# A Nanobody Against a Hymenobacter BLUF Domain-Containing Protein

A histidine on one helix of the target, a BLUF domain-containing protein from Hymenobacter, lay where a nanobody's framework met its CDR1 and CDR3 loops. Nearby were a tyrosine and a second helical stretch bearing leucines, alanines and a glutamate.

Target sequence: MHHLIYLSQATRPLSAKALTCLLDQARLANERQHLTGALVYGDRRFIQLLEGEPAVLEQAYARIIRDPRHQHLSRVADYPITTRQFADWPLAFQALSPAQFTHLAGYLAPTKSKQHFPGYGSVASLFVEAMRALVQPPTGFTT

Starting nanobody: QVQLQESGGGLVQPGGSLRLSCAASGTISRLLLSGWYRQAPGKERELVASILGSGGARYAESVEGRFTISRDNVKNTLYLQMNSLKPEDTAMYYCRDEISDSWGQGTQVTVSS

Folding the sequences together gives this model.
Amino acid sequence: MHHLIYLSQATRPLSAKALTCLLDQARLANERQHLTGALVYGDRRFIQLLEGEPAVLEQAYARIIRDPRHQHLSRVADYPITTRQFADWPLAFQALSPAQFTHLAGYLAPTKSKQHFPGYGSVASLFVEAMRALVQPPTGFTT
Amino acid sequence: QVQLQESGGGLVQPGGSLRLSCAASGTISRLLLSGWYRQAPGKERELVASILGSGGARYAESVEGRFTISRDNVKNTLYLQMNSLKPEDTAMYYCRDEISDSWGQGTQVTVSS
């Protein structure tokens, strides 16, 4: 089972309705394929993490790269995992302010120590922790 | 709603040290992704250091090796230990909770002879 992380840019600003439609379609596809993960959107950019079997992830990525709602995809990480980090969500979602997005994306920014090789997961674990903290679980806290 | 209050700023000579504190109040999940930013006159706010709930920390290149971010989970307080201070570290320093998108009011650090 792998984590697949990519960045992309929305081809145009997405309305709330368009974004809901995108999420509904993605969640349904992920449920059918036993994929889980998270998506954030801010400043016309996406970061997505998907988790599942490598062959299924490659099929999903091939469809995602052809989606006209975004462009300039960059596959920034692909590594083995033992335990799902977003198991309860076909796709968790959070809209981020520009500052929140920049902060989260900073965990993926290249440094000399951040080259993505198999087995170098320490930077990826910080990114996953940050993403989980920003993407609230689908529990109903209304107080 | 998270409220943040910084303290510990002041005037210090080059090569000196200061420790900034940020007391957080509010919801239980605060400070799980938090950090320190600074803004020098005429410049934009920039990230100085951040820390995760696990203790994992990240630093701006300009301060790495000189500054240490830490958190006290019992006191719900974020710290920035600043050593080997330089005139270019002169700025208003702000603490931030990324999850609530909340800022403190800032504390001034001035490094001059």

All structures and outcomes here were computed from models of the interface, not measured. Residues are numbered sequentially along each chain, without an antibody numbering scheme.

Initially, binder L33, Y37, L47 and E98 surrounded that histidine, target H103. CDR2 spanned target Y107 and E129, while CDR3 reached target S97, Q100 and A133. A script made each mutant from the best design so far, the incumbent, and changes were carried forward only if the mutant outranked it.

## G53N+S54I

Our model estimated that G53N+S54I greatly diminished binding. Both CDR2 residues had hydrogen-bonded to target E129 through their backbones, and S54 also used its hydroxyl. Isoleucine lacks that group, a plausible cost, but the mutant could not be placed reliably and neither change could be blamed alone.

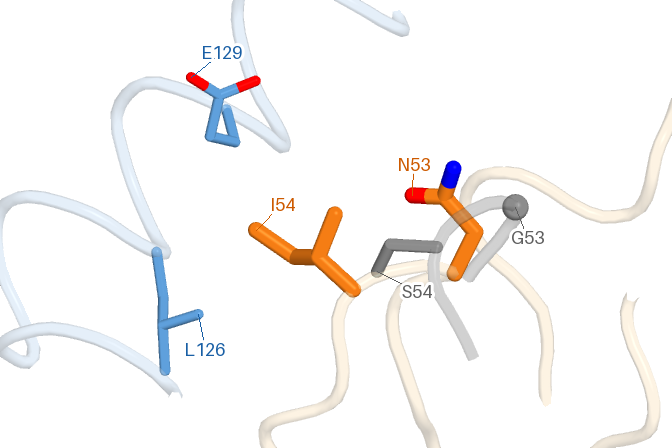
G53N+S54I beside target L126 and E129, with old side chains gray, new ones orange and target residues blue. Each close-up shows one of several predicted models, with close polar atoms joined by dashes; only those that persist from model to model count as bonds in the text.

## S54G

There was reason to expect that S54G made binding weaker. Glycine kept the backbone hydrogen bond to target E129 but gave up the side-chain bond. A new contact between binder I99 and target L134 did not compensate, suggesting that the hydroxyl was a useful donor to the carboxylate.

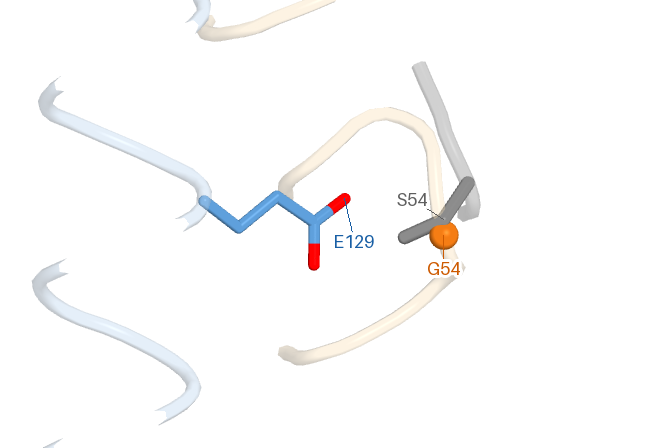
S54G beside target E129.

## G53D+R58N

The binder bearing G53D+R58N was predicted to engage the target far less tightly than the incumbent. In CDR2, R58 had rested against target G106 and Y107 and hydrogen-bonded to the backbone of target H103 and G106. Asparagine may have been too short and polar to substitute, but no dependable pose emerged, and this pair alone could not separate the changes.

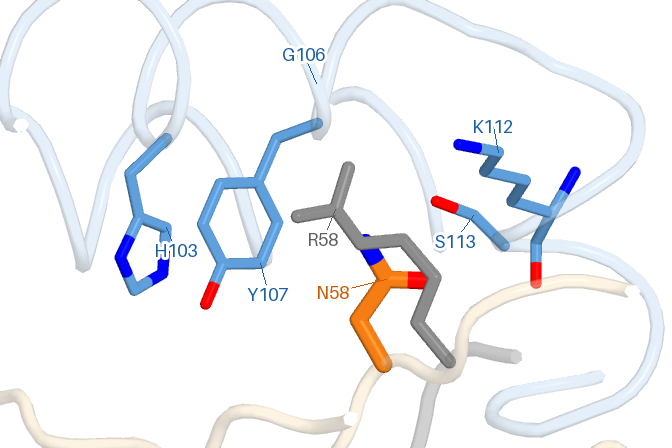
R58N near target H103, G106 and Y107.

## I99R

Against the target, the modelled I99R form performed worse than the incumbent. This CDR3 position exchanged nonpolar contact with target A133 for a hydrogen bond to its backbone. Binder S50 gained contact with target H103, but binder R58 and D101 lost their bonds to target H103 and S97, respectively. The new interactions apparently did not repay those losses.

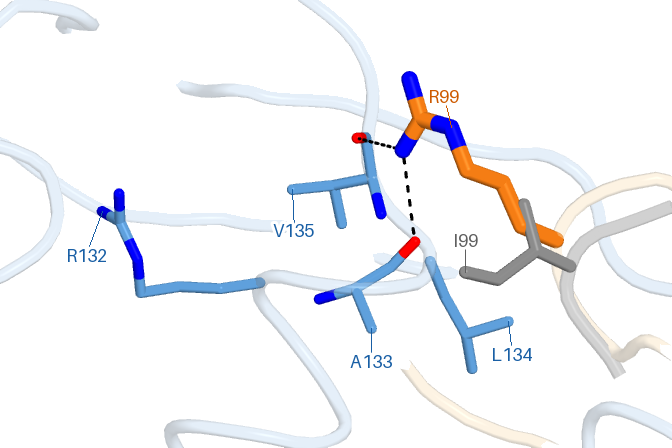
I99R alongside target R132, A133, L134 and V135.

## I28T+R96Y

I28T+R96Y strengthened predicted binding, and this mutant became the incumbent. In CDR3, R96 had only grazed target S97, A99 and Q100. Tyrosine lay against target A99 and H103 and hydrogen-bonded to the backbone of Q100, putting both ring and hydroxyl to use.

The neighbors adjusted. Binder Y37 settled against target H103 as binder L33 and L47 withdrew, and binder E98 traded its hydrogen bond with the histidine for one to the target L104 backbone. Position 28 in CDR1 made no lasting contact in either form, so tyrosine was the likelier contributor, though it was never tested alone.

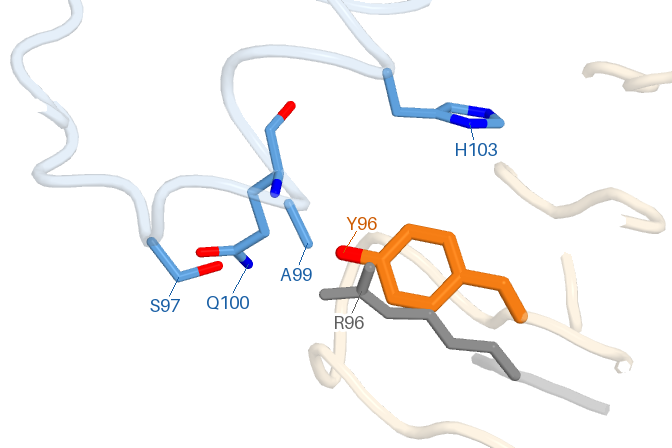
R96Y among target S97, A99, Q100 and H103.

## D101W

By the model's estimate, D101W sharply diminished binding. The CDR3 aspartate had hydrogen-bonded to target S97 and leaned against target Q100. Tryptophan replaced that compact acceptor with a bulky ring, probably a poor match for this polar patch, although no trustworthy pose was available to show it.

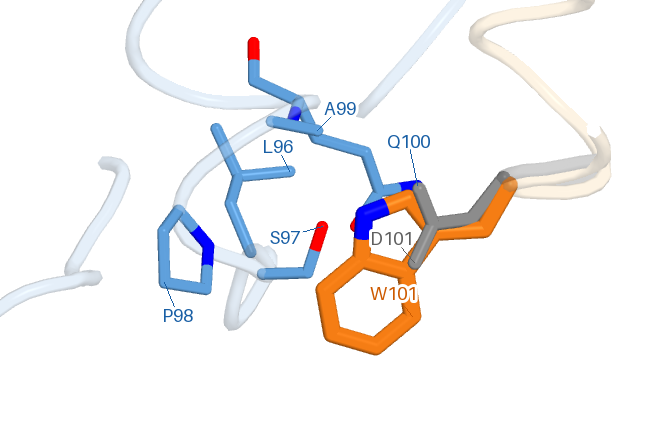
D101W laid onto the earlier design's pose, near target S97, A99 and Q100.

## S34R+G55A

S34R+G55A was expected to make binding much weaker. S34 in CDR1 had only brushed target H103, and G55 in CDR2 had no steady partner, so the old contacts did not explain the result. Crowding by arginine or lost glycine flexibility was possible, but the mutant's placement remained uncertain.

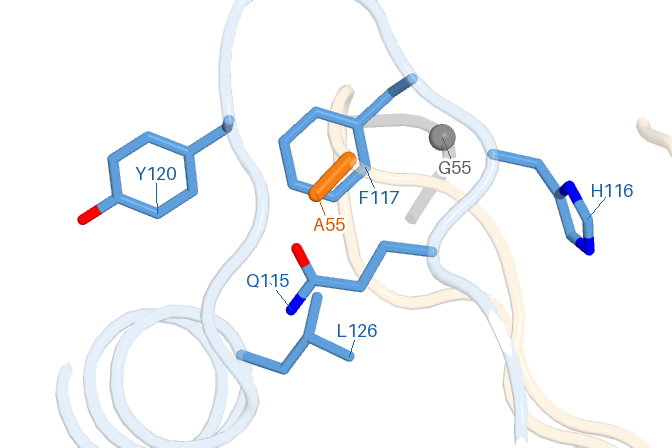
G55A superimposed on the earlier pose, near target H116, F117 and Y120.

## R58D+D101A

With R58D+D101A, the modelled binder engaged the target far less tightly than the incumbent and found no convincing pose. Aspartate removed the long side chain that had covered target G106 and Y107, while alanine removed the acceptor for target S97. Either loss could have mattered.

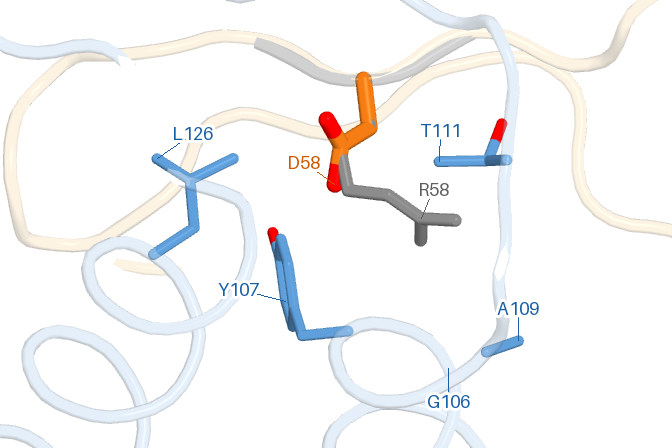
R58D laid onto the earlier pose, beside target G106 and Y107.

## D101S

In the predictions, the D101S form performed far worse than the incumbent, leaving its position on the target unresolved. Serine is small and can hydrogen-bond, so bulk alone could not account for the sensitivity of this position. Aspartate's charge or reach toward target S97 and Q100 seemed to matter.

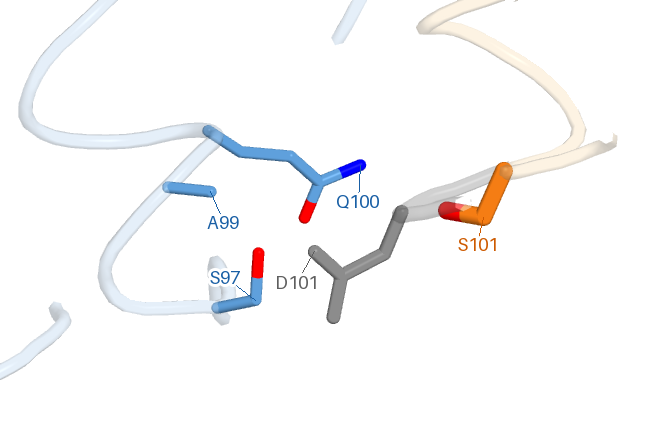
D101S near target S97, A99 and Q100.

## S50I+R58D

S50I+R58D greatly weakened computed binding. Both CDR2 residues had met target Y107, serine through a hydrogen bond and arginine through close contact. Isoleucine could not supply the hydroxyl, and aspartate offered little nonpolar surface. Without a reliable pose or either single mutant, their shares of the loss were unknown.

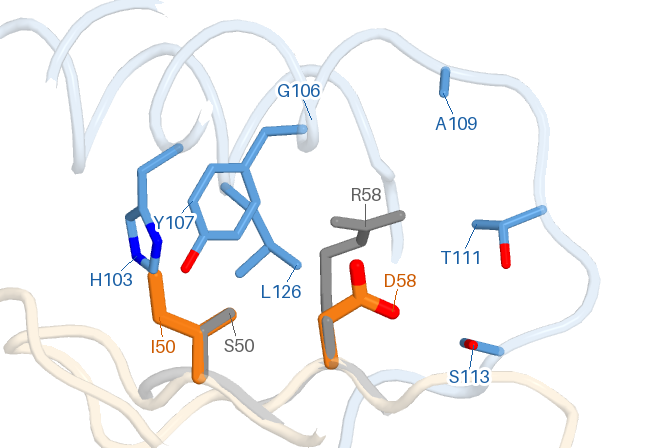
S50I+R58D overlaid on the earlier pose, near target H103, G106 and Y107.

## G53D

Our model estimated that G53D boosted binding, and the change joined the incumbent. Position 53 kept its backbone hydrogen bond to target E129 and acquired no new partner. The gains appeared in CDR1, where binder T28 bonded to the backbone of target G140, and binder R30 and L32 met target F141.

The local contacts did not explain why aspartate helped beside a glutamate; a shift in loop shape was one possibility. The result also cast suspicion on R58N in the earlier pair, although that pair had been made in a different background.

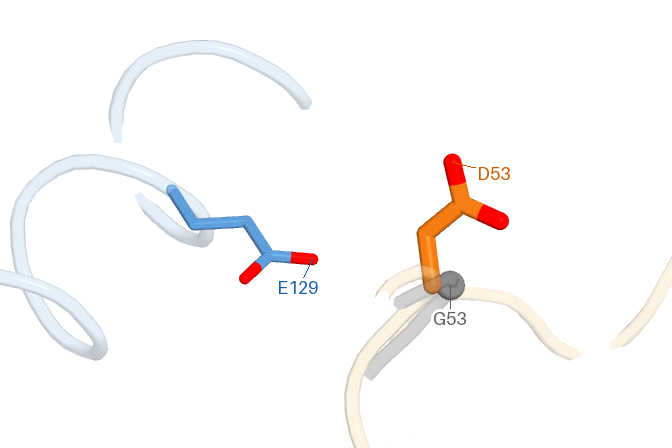
G53D beside target E129.

## L33F

There were grounds to expect that L33F made binding weaker. The CDR1 leucine had nestled against target A130, A133 and L134. Phenylalanine retained these and reached target Y107, but binder T28, L32 and Y96 lost contact with target G140, F141 and A99, respectively. The larger ring may have fitted locally at the expense of the binder's overall seating.

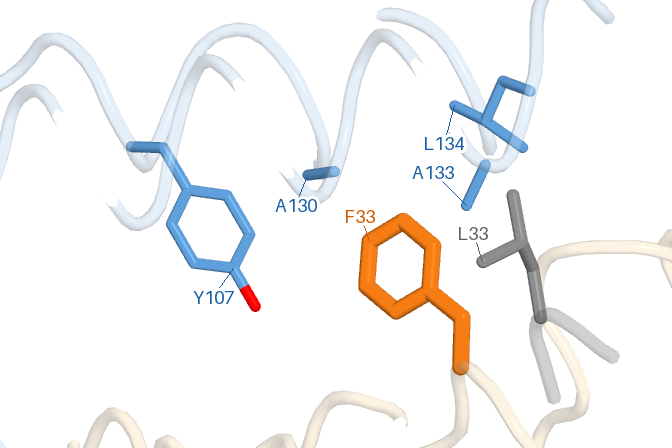
L33F among target Y107, A130, A133 and L134.

## T28I+D101R

The binder bearing T28I+D101R was predicted to hold the target far less tightly than the incumbent, with no well-defined pose. Isoleucine removed the hydroxyl that had bonded to target G140, and arginine reversed the charge beside target S97 and Q100. Earlier mutants made D101R the stronger suspect without clearing T28I.

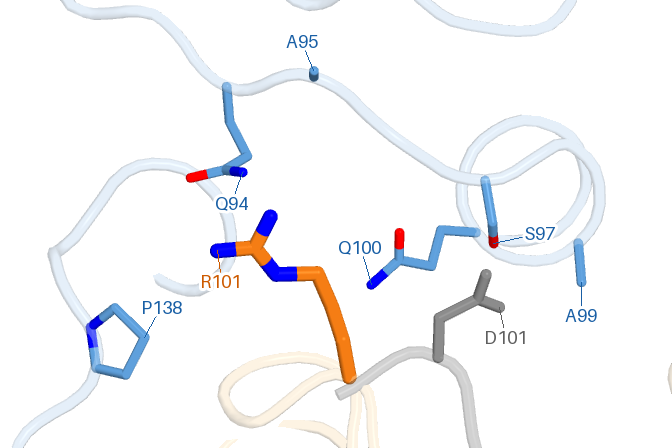
D101R near target S97, A99, Q100 and P138.

## R58M

Against the target, the R58M form performed about on a par with the incumbent in the model and was not retained. Methionine lost the hydrogen bond to the target H103 backbone, but still covered target G106 and Y107 and reached K112 and K114. Elsewhere, binder E61 met target T111, while binder T28 and L32 released target G140 and F141. Arginine's positive charge therefore appeared dispensable.

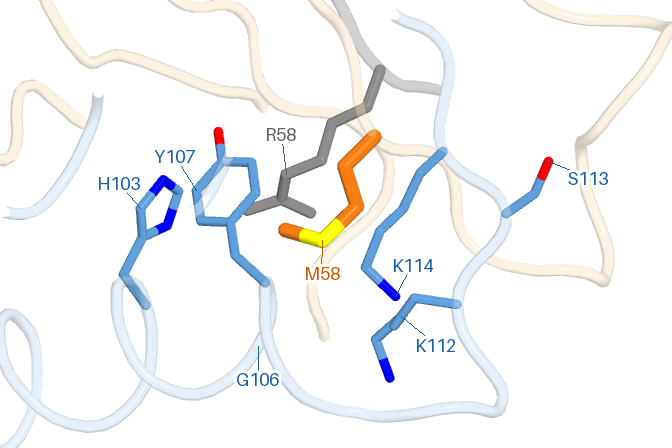
R58M with target H103, G106, Y107, K112 and K114.

## R58I

R58I left predicted binding essentially unchanged, so arginine stayed. Isoleucine preserved only the contact with target Y107. Binder W103 gained contact with target A99, and binder R30 parted from target F141. Together with methionine, this suggested that position 58 mainly supplied nonpolar surface to the target's tyrosine, as arginine's hydrocarbon stem can.

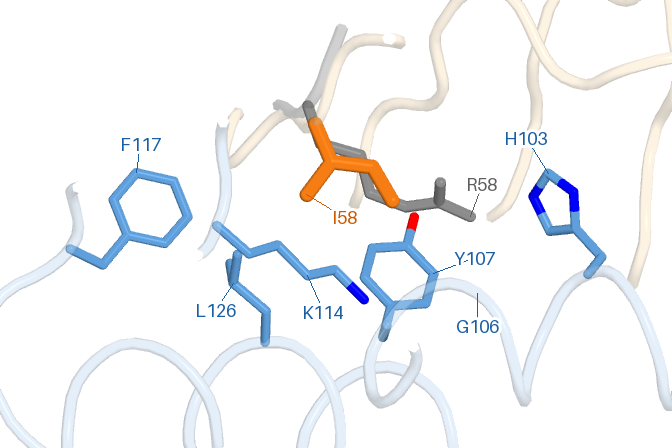
R58I near target H103, G106 and Y107.

## A57T

The model estimated that A57T boosted binding, making this mutant the incumbent. The CDR2 alanine had lacked a steady partner, whereas the threonine's backbone hydrogen-bonded to that of H116 in a target strand. Binder R58 added a bond to the target G106 backbone and contact with target Q115, and binder T28 exchanged its bond to target G140 for contact with F141. Threonine's branched side chain favors an extended backbone, which may have helped CDR2 align with the strand.

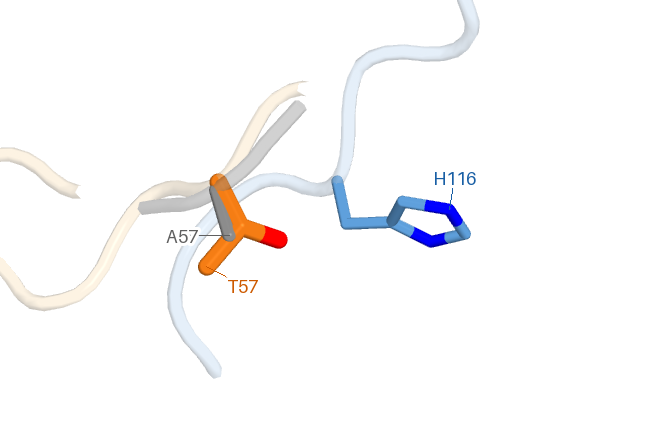
A57T beside target H116, with the old binder laid onto the new pose.

## L33F+D53G

L33F+D53G was expected to make binding weaker. Phenylalanine touched target E129 and A133, where leucine had touched A130 and A133. Glycine kept the backbone bond to target E129, but binder T28 lost target F141. The decline agreed with earlier results at both positions, though it could not be divided between them.

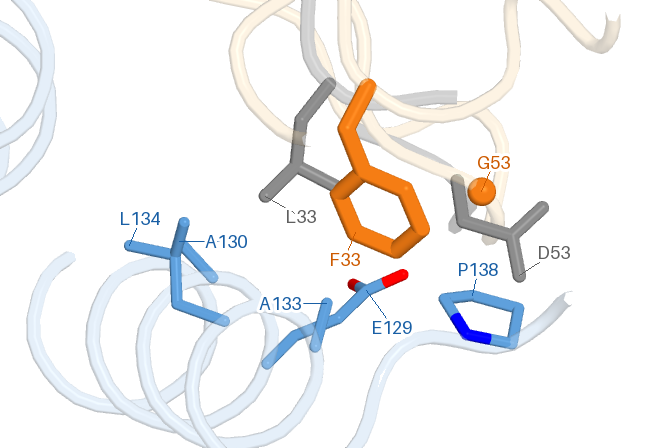
L33F+D53G near target E129, A130 and A133.

## The resulting design

The best design carried I28T+G53D+A57T+R96Y. It was predicted to bind far better than the starting nanobody, and its interface was modelled with confidence.

Final sequence: QVQLQESGGGLVQPGGSLRLSCAASGTTSRLLLSGWYRQAPGKERELVASILDSGGTRYAESVEGRFTISRDNVKNTLYLQMNSLKPEDTAMYYCYDEISDSWGQGTQVTVSS

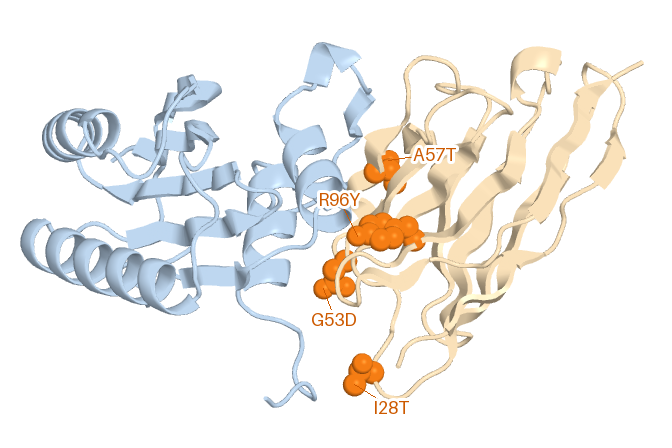
The whole final complex, with the target pale blue, the binder pale orange and side chains that differ from the start as orange spheres.

## What the predictions favored

Around target H103, the predictions favored a binder with aromatic Y37 and Y96 beside E98, and with aspartate at 101 to meet target S97 and Q100. In CDR2, they preferred aspartate over glycine at 53 and a serine hydroxyl at 54 for target E129. Target Y107 was served by binder S50, L52 and a side chain with nonpolar surface at 58, where arginine, methionine and isoleucine were comparable.

Threonine was favored at 57. In the final model, binder T57 and Y59 paired through their backbones with target H116 and K114, and binder E61 formed a salt bridge with that lysine. At another edge, binder T28, L32 and I99 met the target loop bearing P138 and F141.

The predictions argued most strongly against replacing binder D101, and also against removing the hydroxyl at 54, enlarging L33 to phenylalanine or exchanging I99 for arginine. Short polar residues at 58 fared badly too, as did G53N, S50I, S34R and G55A, but these appeared only in paired changes, so their individual costs remained uncertain.